Designing a nanobody against single-stranded DNA-binding protein 1

The target was single-stranded DNA-binding protein 1 from Pseudomonadota: MASLNKMQLIGNLGADPDIRYMQDGTPTVTVSVATTDTWKDKDTGNKEEKTEWHRVVFFGGLAEIVGEFLKKGSQIYVEGALRSRNWTDKEGNKRYTTEIMAKEMQMLGKKQDNNKVGNARHGDALPADEDDYYDF

The starting nanobody, numbered sequentially rather than by an antibody scheme, was: QVQLVETGGGLVQAGGSLRLSCAASGNASSINTMGWFRQAPGKQRELVAAIWSGGSAKYADSVKGRFTISRDNTKGSVYLQMNSLKPEDTAVYYCAAVIYSPSGRRSEYWGRGTQVTVSS

Predicted complex (target, then binder):
Amino acid sequence: MASLNKMQLIGNLGADPDIRYMQDGTPTVTVSVATTDTWKDKDTGNKEEKTEWHRVVFFGGLAEIVGEFLKKGSQIYVEGALRSRNWTDKEGNKRYTTEIMAKEMQMLGKKQDNNKVGNARHGDALPADEDDYYDF
Amino acid sequence: QVQLVETGGGLVQAGGSLRLSCAASGNASSINTMGWFRQAPGKQRELVAAIWSGGSAKYADSVKGRFTISRDNTKGSVYLQMNSLKPEDTAVYYCAAVIYSPSGRRSEYWGRGTQVTVSS
Repeated sequence: MASLNKMQLIGNLGADPDIRYMQDGTPTVTVSVATTDTWKDKDTGNKEEKTEWHRVVFFGGLAEIVGEFLKKGSQIYVEGALRSRNWTDKEGNKRYTTEIMAKEMQMLGKKQDNNKVGNARHGDALPADEDDYYDF
Repeated sequence: QVQLVETGGGLVQAGGSLRLSCAASGNASSINTMGWFRQAPGKQRELVAAIWSGGSAKYADSVKGRFTISRDNTKGSVYLQMNSLKPEDTAVYYCAAVIYSPSGRRSEYWGRGTQVTVSS
């Protein structure tokens, strides 16, 4: 009956965003976002790192913001839902792509002028409305 | 911070035309997305058309080819030209706008709505 599909991450863009448009006119941007885990190996005491890449898709006005203000290396917080797609490659093999369908994004790093981490204090304190999740 | 006021609704015979206007006041220069929604009695509110600051536009299938959305980014105004109106287009039409803060926080604003009635 009830379910939750929510993904959150903080990471850095791997390339400059490139804005595109869906057939219906909706702006869209897809980026790769890197997250890095660090730990200490119990046996050697050495520090280890593992970088994971996440495919993140933005739509609508949020895509326009991403395309205008973010660059390779920009640090963001992103929140959204996971979506897996199937497709068949040239050899007939089934392939799977997992994407984060972004619902919210906040810039965390520096910008050209005065980039700031978003403050929770705002004139409008409304919760997000979910009736136009990706189309508006 | 943004107030939206719709105008242009009314009664029109089927096959006729109406032009809706929505004026934004306050911090209108920051608006990223503007659009029109409608709600008929007993039905869910639905998107009619949206237009992004870059000029691309999206339409509901039921209005493609009949309705045209446009905007004036300088004034923060959005317009809906509705041609070849049908009784099924009868609804309250709401103007909506979305602003993203510099940090990416989304705010939504809605007008009070304007009635459109299409008689057969």

All structures and binding effects described here are model predictions, not experimental findings.

1. The first substitution was G54L, in the binder's CDR2. In simulations of the complex, this variant was predicted to bind more favorably than the starting design. Leucine kept glycine's backbone hydrogen bond to target E64 and also packed against that residue, a plausible source of the gain. The pose shifted too: binder T33 and W52 gained hydrogen bonds to target D135, while binder Y100 and S103 lost theirs to target L62 and M107, respectively. The variant became the current lead.

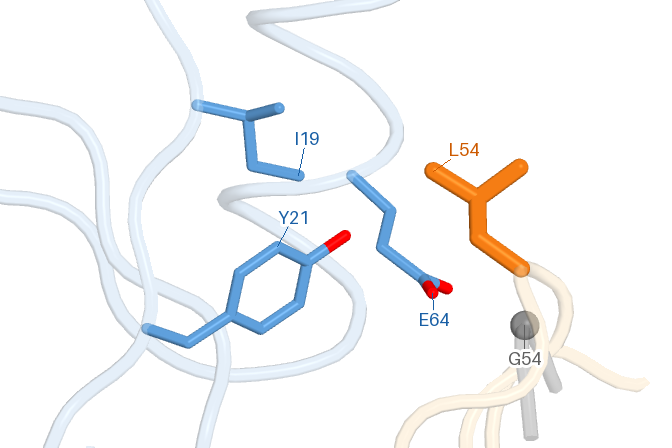
G54L near target I19, Y21 and E64, with the old side chain gray, the new one orange and target residues blue. These views use one predicted model apiece and draw its polar contacts as dashes; the discussion ignores those that don't recur across predictions.

2. For S103N, in CDR3, the prediction was essentially no change in binding. Serine had no steady target contact in the current lead, whereas asparagine, in a shifted pose, made a backbone hydrogen bond to target Q106. That bond brought no evident net benefit, and the lead stayed.

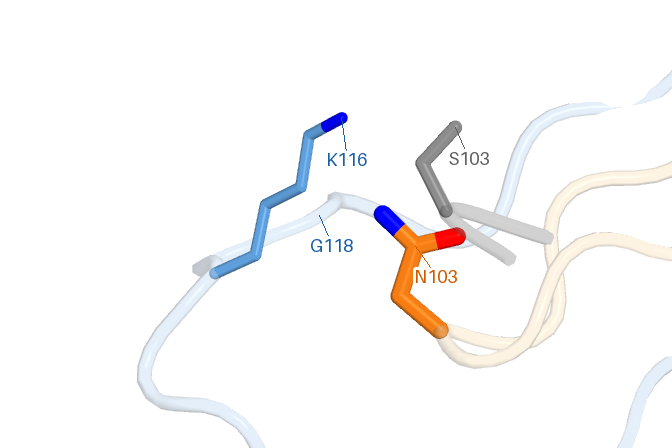
S103N with target K116 and G118.

3. With S107N in CDR3, the binder roughly matched the current lead in predicted binding. Neither side chain engaged the target steadily. Binder S103 picked up packing and a backbone hydrogen bond with target Q106, again without an advantage, so the substitution was dropped.

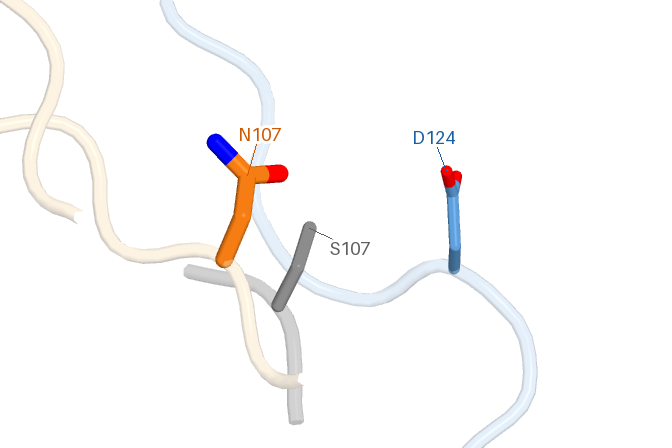
S107N with target D124.

4. Carrying S53T in CDR2 and P102E in CDR3, the binder was greatly impaired in predicted binding relative to the current lead. S53 had hydrogen-bonded to target E64 through both backbone and side chain, while P102 had no steady contact. The variant could not be placed reliably on the target. Threonine's branch may have crowded CDR2, or exchanging rigid proline for charged glutamate may have unsettled CDR3, but the effects were not separated.

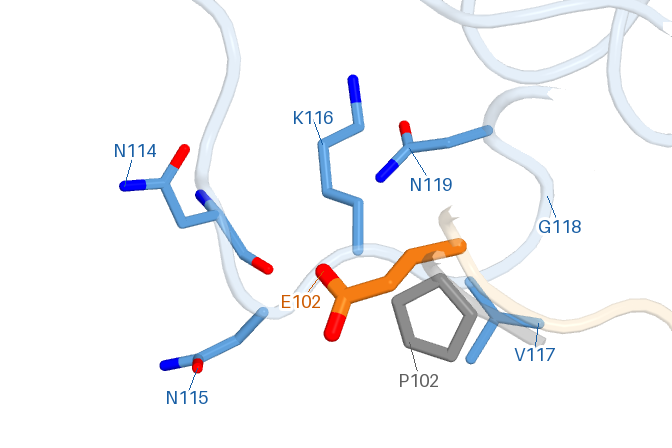
P102E laid onto the earlier pose, with target N114 through N119.

5. With K58E in CDR2, computed binding weakened sharply. Lysine had rested against target D24 and formed a salt bridge with it, and the variant had no dependable pose. Reversing the charge probably replaced attraction with repulsion between two carboxylates, so lysine stayed.

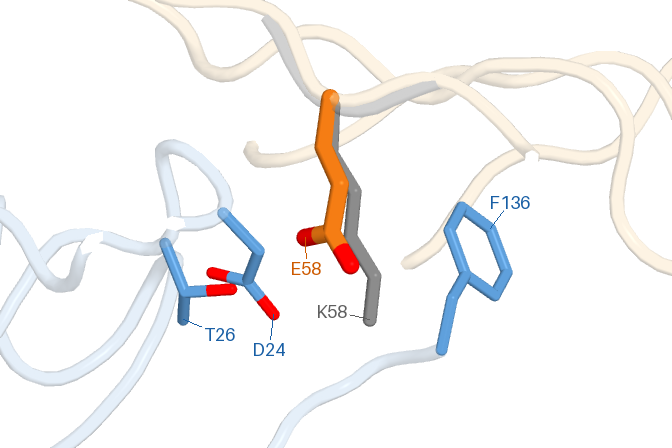
K58E laid onto the earlier pose, with target D24, T26 and F136.

6. Together, L54G and S56G in CDR2 appeared to hurt modelled binding severely. Position 54 kept its backbone hydrogen bond to target E64 but lost its packing. S56 had lain against target Y21 and hydrogen-bonded to the backbone of target G25, whereas glycine only grazed G25. As the pose shifted, binder K58 stopped packing against target D24, although binder S103 regained its bond to target M107. The loss exceeded the gain in step 1, suggesting that removing the serine added to the cost of undoing G54L.

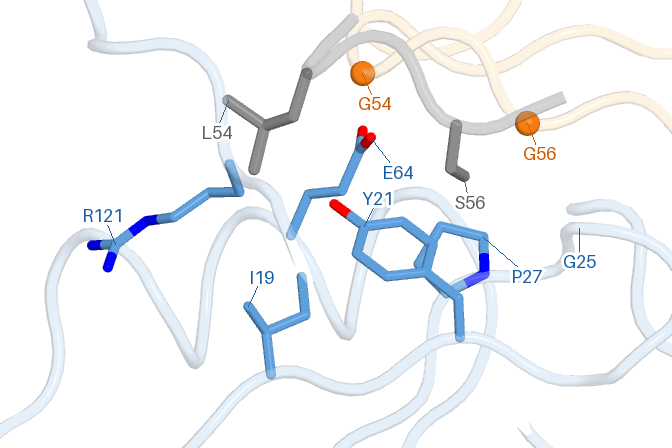
L54G and S56G with target residues including Y21, G25 and E64.

7. In simulations, the CDR3 variant R106N was predicted to bind less favorably than the current lead. Arginine had hydrogen-bonded to the backbone of target D135, but the shorter asparagine merely brushed target Y133. The pose moved, and binder T33 and W52 also lost their bonds to D135. Arginine's reach and positive charge probably helped hold the target's acidic tail.

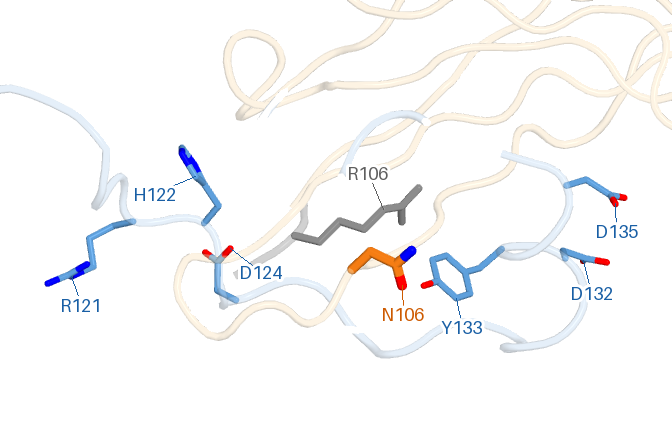
R106N with target residues including D132, Y133 and D135.

8. The next step paired G35D in CDR1 with S56L in CDR2, and the prediction was much reduced binding. G35 had lightly touched target F136, while S56 had engaged target Y21 and G25. No reliable pose emerged. Aspartate may have put a charge beside the nonpolar phenyl ring, and leucine added bulk while removing a hydroxyl. Either could have been responsible, and neither was kept.

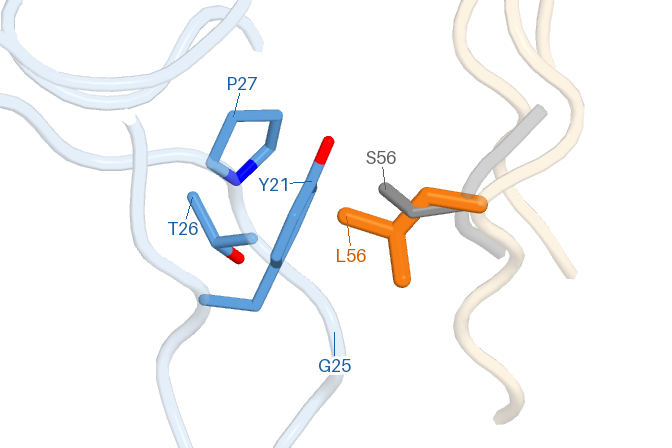
S56L laid onto the earlier pose, with target Y21, G25, T26 and P27.

9. With G104L in CDR3, the binder was predicted to outperform the current lead. Glycine had made no steady contact, whereas leucine settled against target I65 and M105. Covering these nonpolar side chains with another likely supplied the gain. The variant, carrying G54L and G104L, became the current lead.

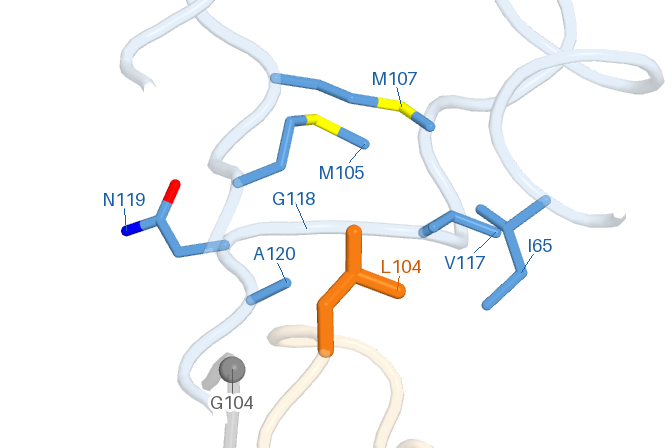
G104L with target residues including I65, M105 and M107.

10. Carrying S56Q in CDR2 and P102V in CDR3, the binder was impaired in computed binding. Glutamine lay against target Y21 and G25 but lacked serine's hydrogen bond. In the shifted pose, valine met target G118 and N119, forming a backbone hydrogen bond with G118, and binder Y100 and S107 gained packing against target D135 and H122, respectively. Losing the serine's bond may have outweighed these additions, although neither substitution was tested alone.

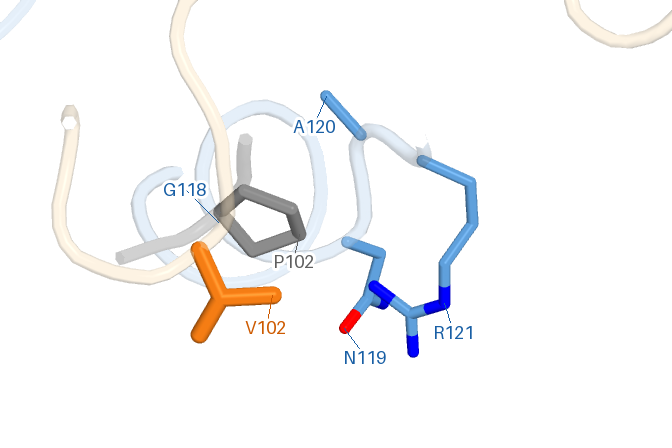
P102V with target G118 through R121, the old binder laid onto the new pose.

11. With W52K in CDR2, predicted binding weakened greatly. Tryptophan had spanned target T26, P27, G60 and E64 and hydrogen-bonded to target D135. The variant gave no trustworthy pose. A narrow, flexible lysine presumably could not replace the broad ring that linked this surface to the target's tail.

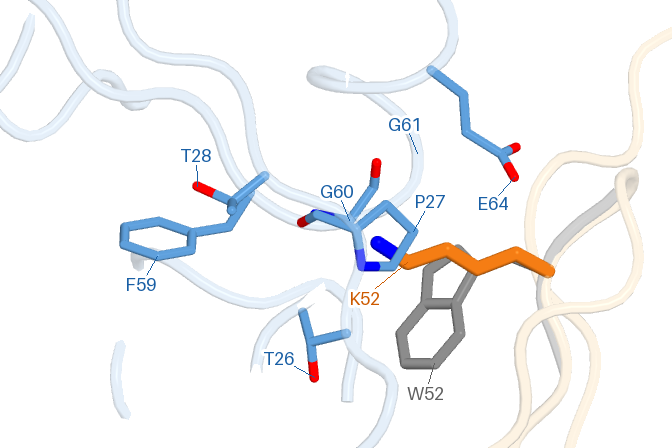
W52K laid onto the earlier pose, with target residues including T26, P27, G60 and E64.

12. L104K, in CDR3, appeared to hurt modelled binding. Leucine's packing against target I65 and M105 gave way to glancing contact with target A120 and H122. A charged side chain probably suited the nonpolar patch poorly, and leucine was retained.

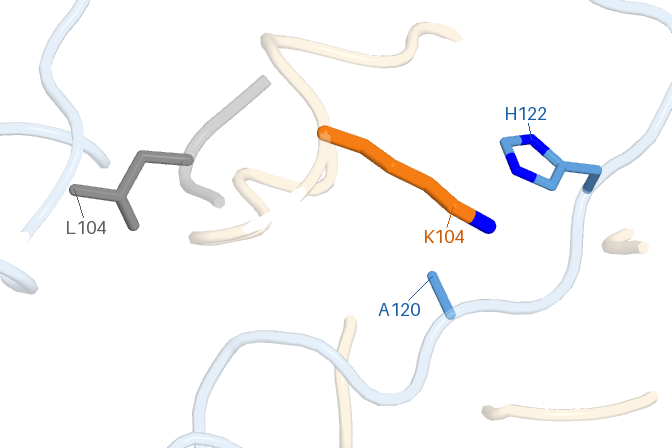
L104K with target A120 and H122, the old binder laid onto the new pose.

13. In simulations, a variant with M34W in CDR1 and S53R in CDR2 was predicted to bind more favorably than the current lead. Position 34 only skimmed target F136, both before and after. Arginine kept the backbone hydrogen bond to target E64 but lost the one from serine's side chain. These contacts did not explain the gain, and neither substitution could be credited alone. Both were carried into the current lead.

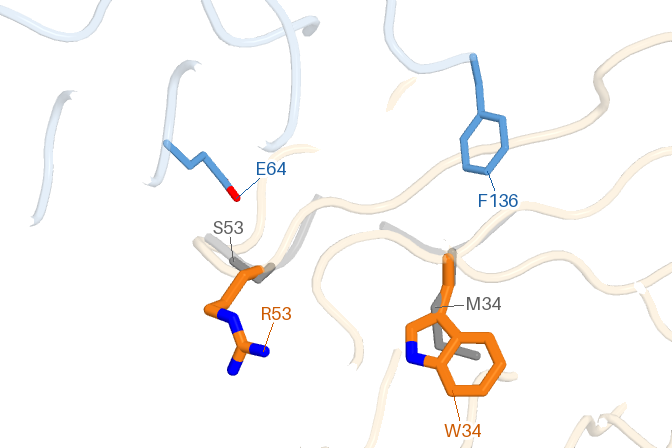
S53R and M34W with target E64 and F136.

14. For A50I, in CDR2, the prediction was about the same binding as the current lead. Alanine had scarcely reached target F136, while isoleucine packed against both Y133 and F136. Binder F37 and L47 also met target Y133, and binder E108 met F136. The added contact brought no clear advantage, so alanine stayed.

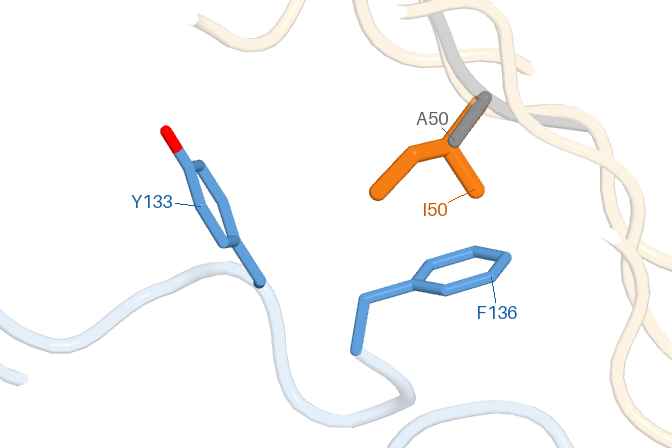
A50I with target Y133 and F136, the old binder laid onto the new pose.

15. With W52L in CDR2 and L104W in CDR3, the binder was predicted to fall far short of the current lead. W52 had bridged the target's P27 region and D135, and L104 by now lay against target I65, M105 and M107. The variant could not be positioned with confidence. Leucine may have been too small at 52, or tryptophan too large at 104, and both were discarded.

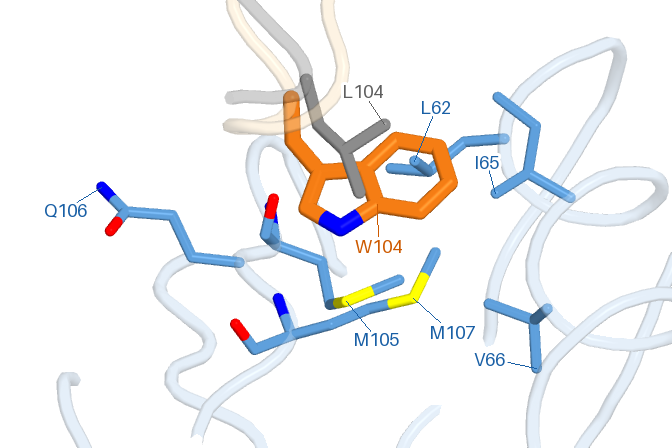
L104W laid onto the earlier pose, with target residues including I65, M105 and M107.

The best design came from step 13. It carried M34W, S53R, G54L and G104L, had a confidently modelled interface, and was predicted to bind far better than the start. Its sequence was: QVQLVETGGGLVQAGGSLRLSCAASGNASSINTWGWFRQAPGKQRELVAAIWRLGSAKYADSVKGRFTISRDNTKGSVYLQMNSLKPEDTAVYYCAAVIYSPSLRRSEYWGRGTQVTVSS

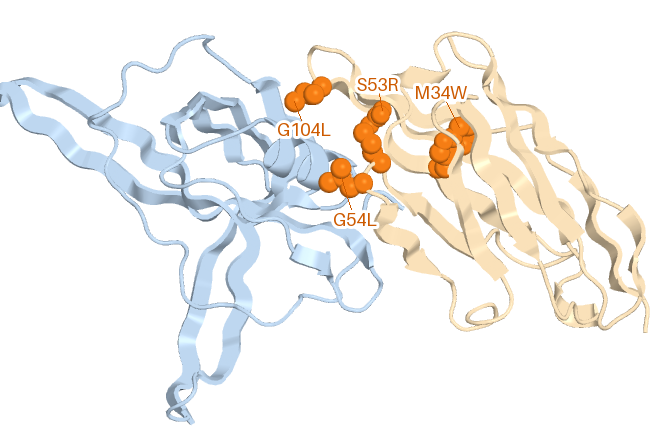
The final complex, with the target pale blue, the binder pale orange and side chains that differ from the start as orange spheres.

Overall, the predictions favored a binder that held both the target's folded surface and its acidic tail. In CDR2, they favored a broad aromatic ring at 52, backbone hydrogen bonds from 53 and 54 to target E64, leucine over glycine at 54, a small hydrogen-bonding serine at 56, and a positive charge at 58 facing target D24. W34 and R53 were supported only as a pair. In CDR3, leucine suited position 104 against target I65, M105 and M107, and arginine at 106 suited target D135. Binder Y100 covered target G61, L62 and I65, while binder T33, F37, L47, A96 and V98 surrounded target F136, although none of these positions was varied.

The predictions disfavored reversing the charge at 58, putting lysine at packing positions 52 or 104, and shortening 106 to asparagine. Every variant that replaced S56 also fared worse, though each carried a second substitution. Extra contacts at 50 and 103 made little difference, and the clearest predicted gains from single substitutions came where leucine replaced a loop glycine and packed against the target.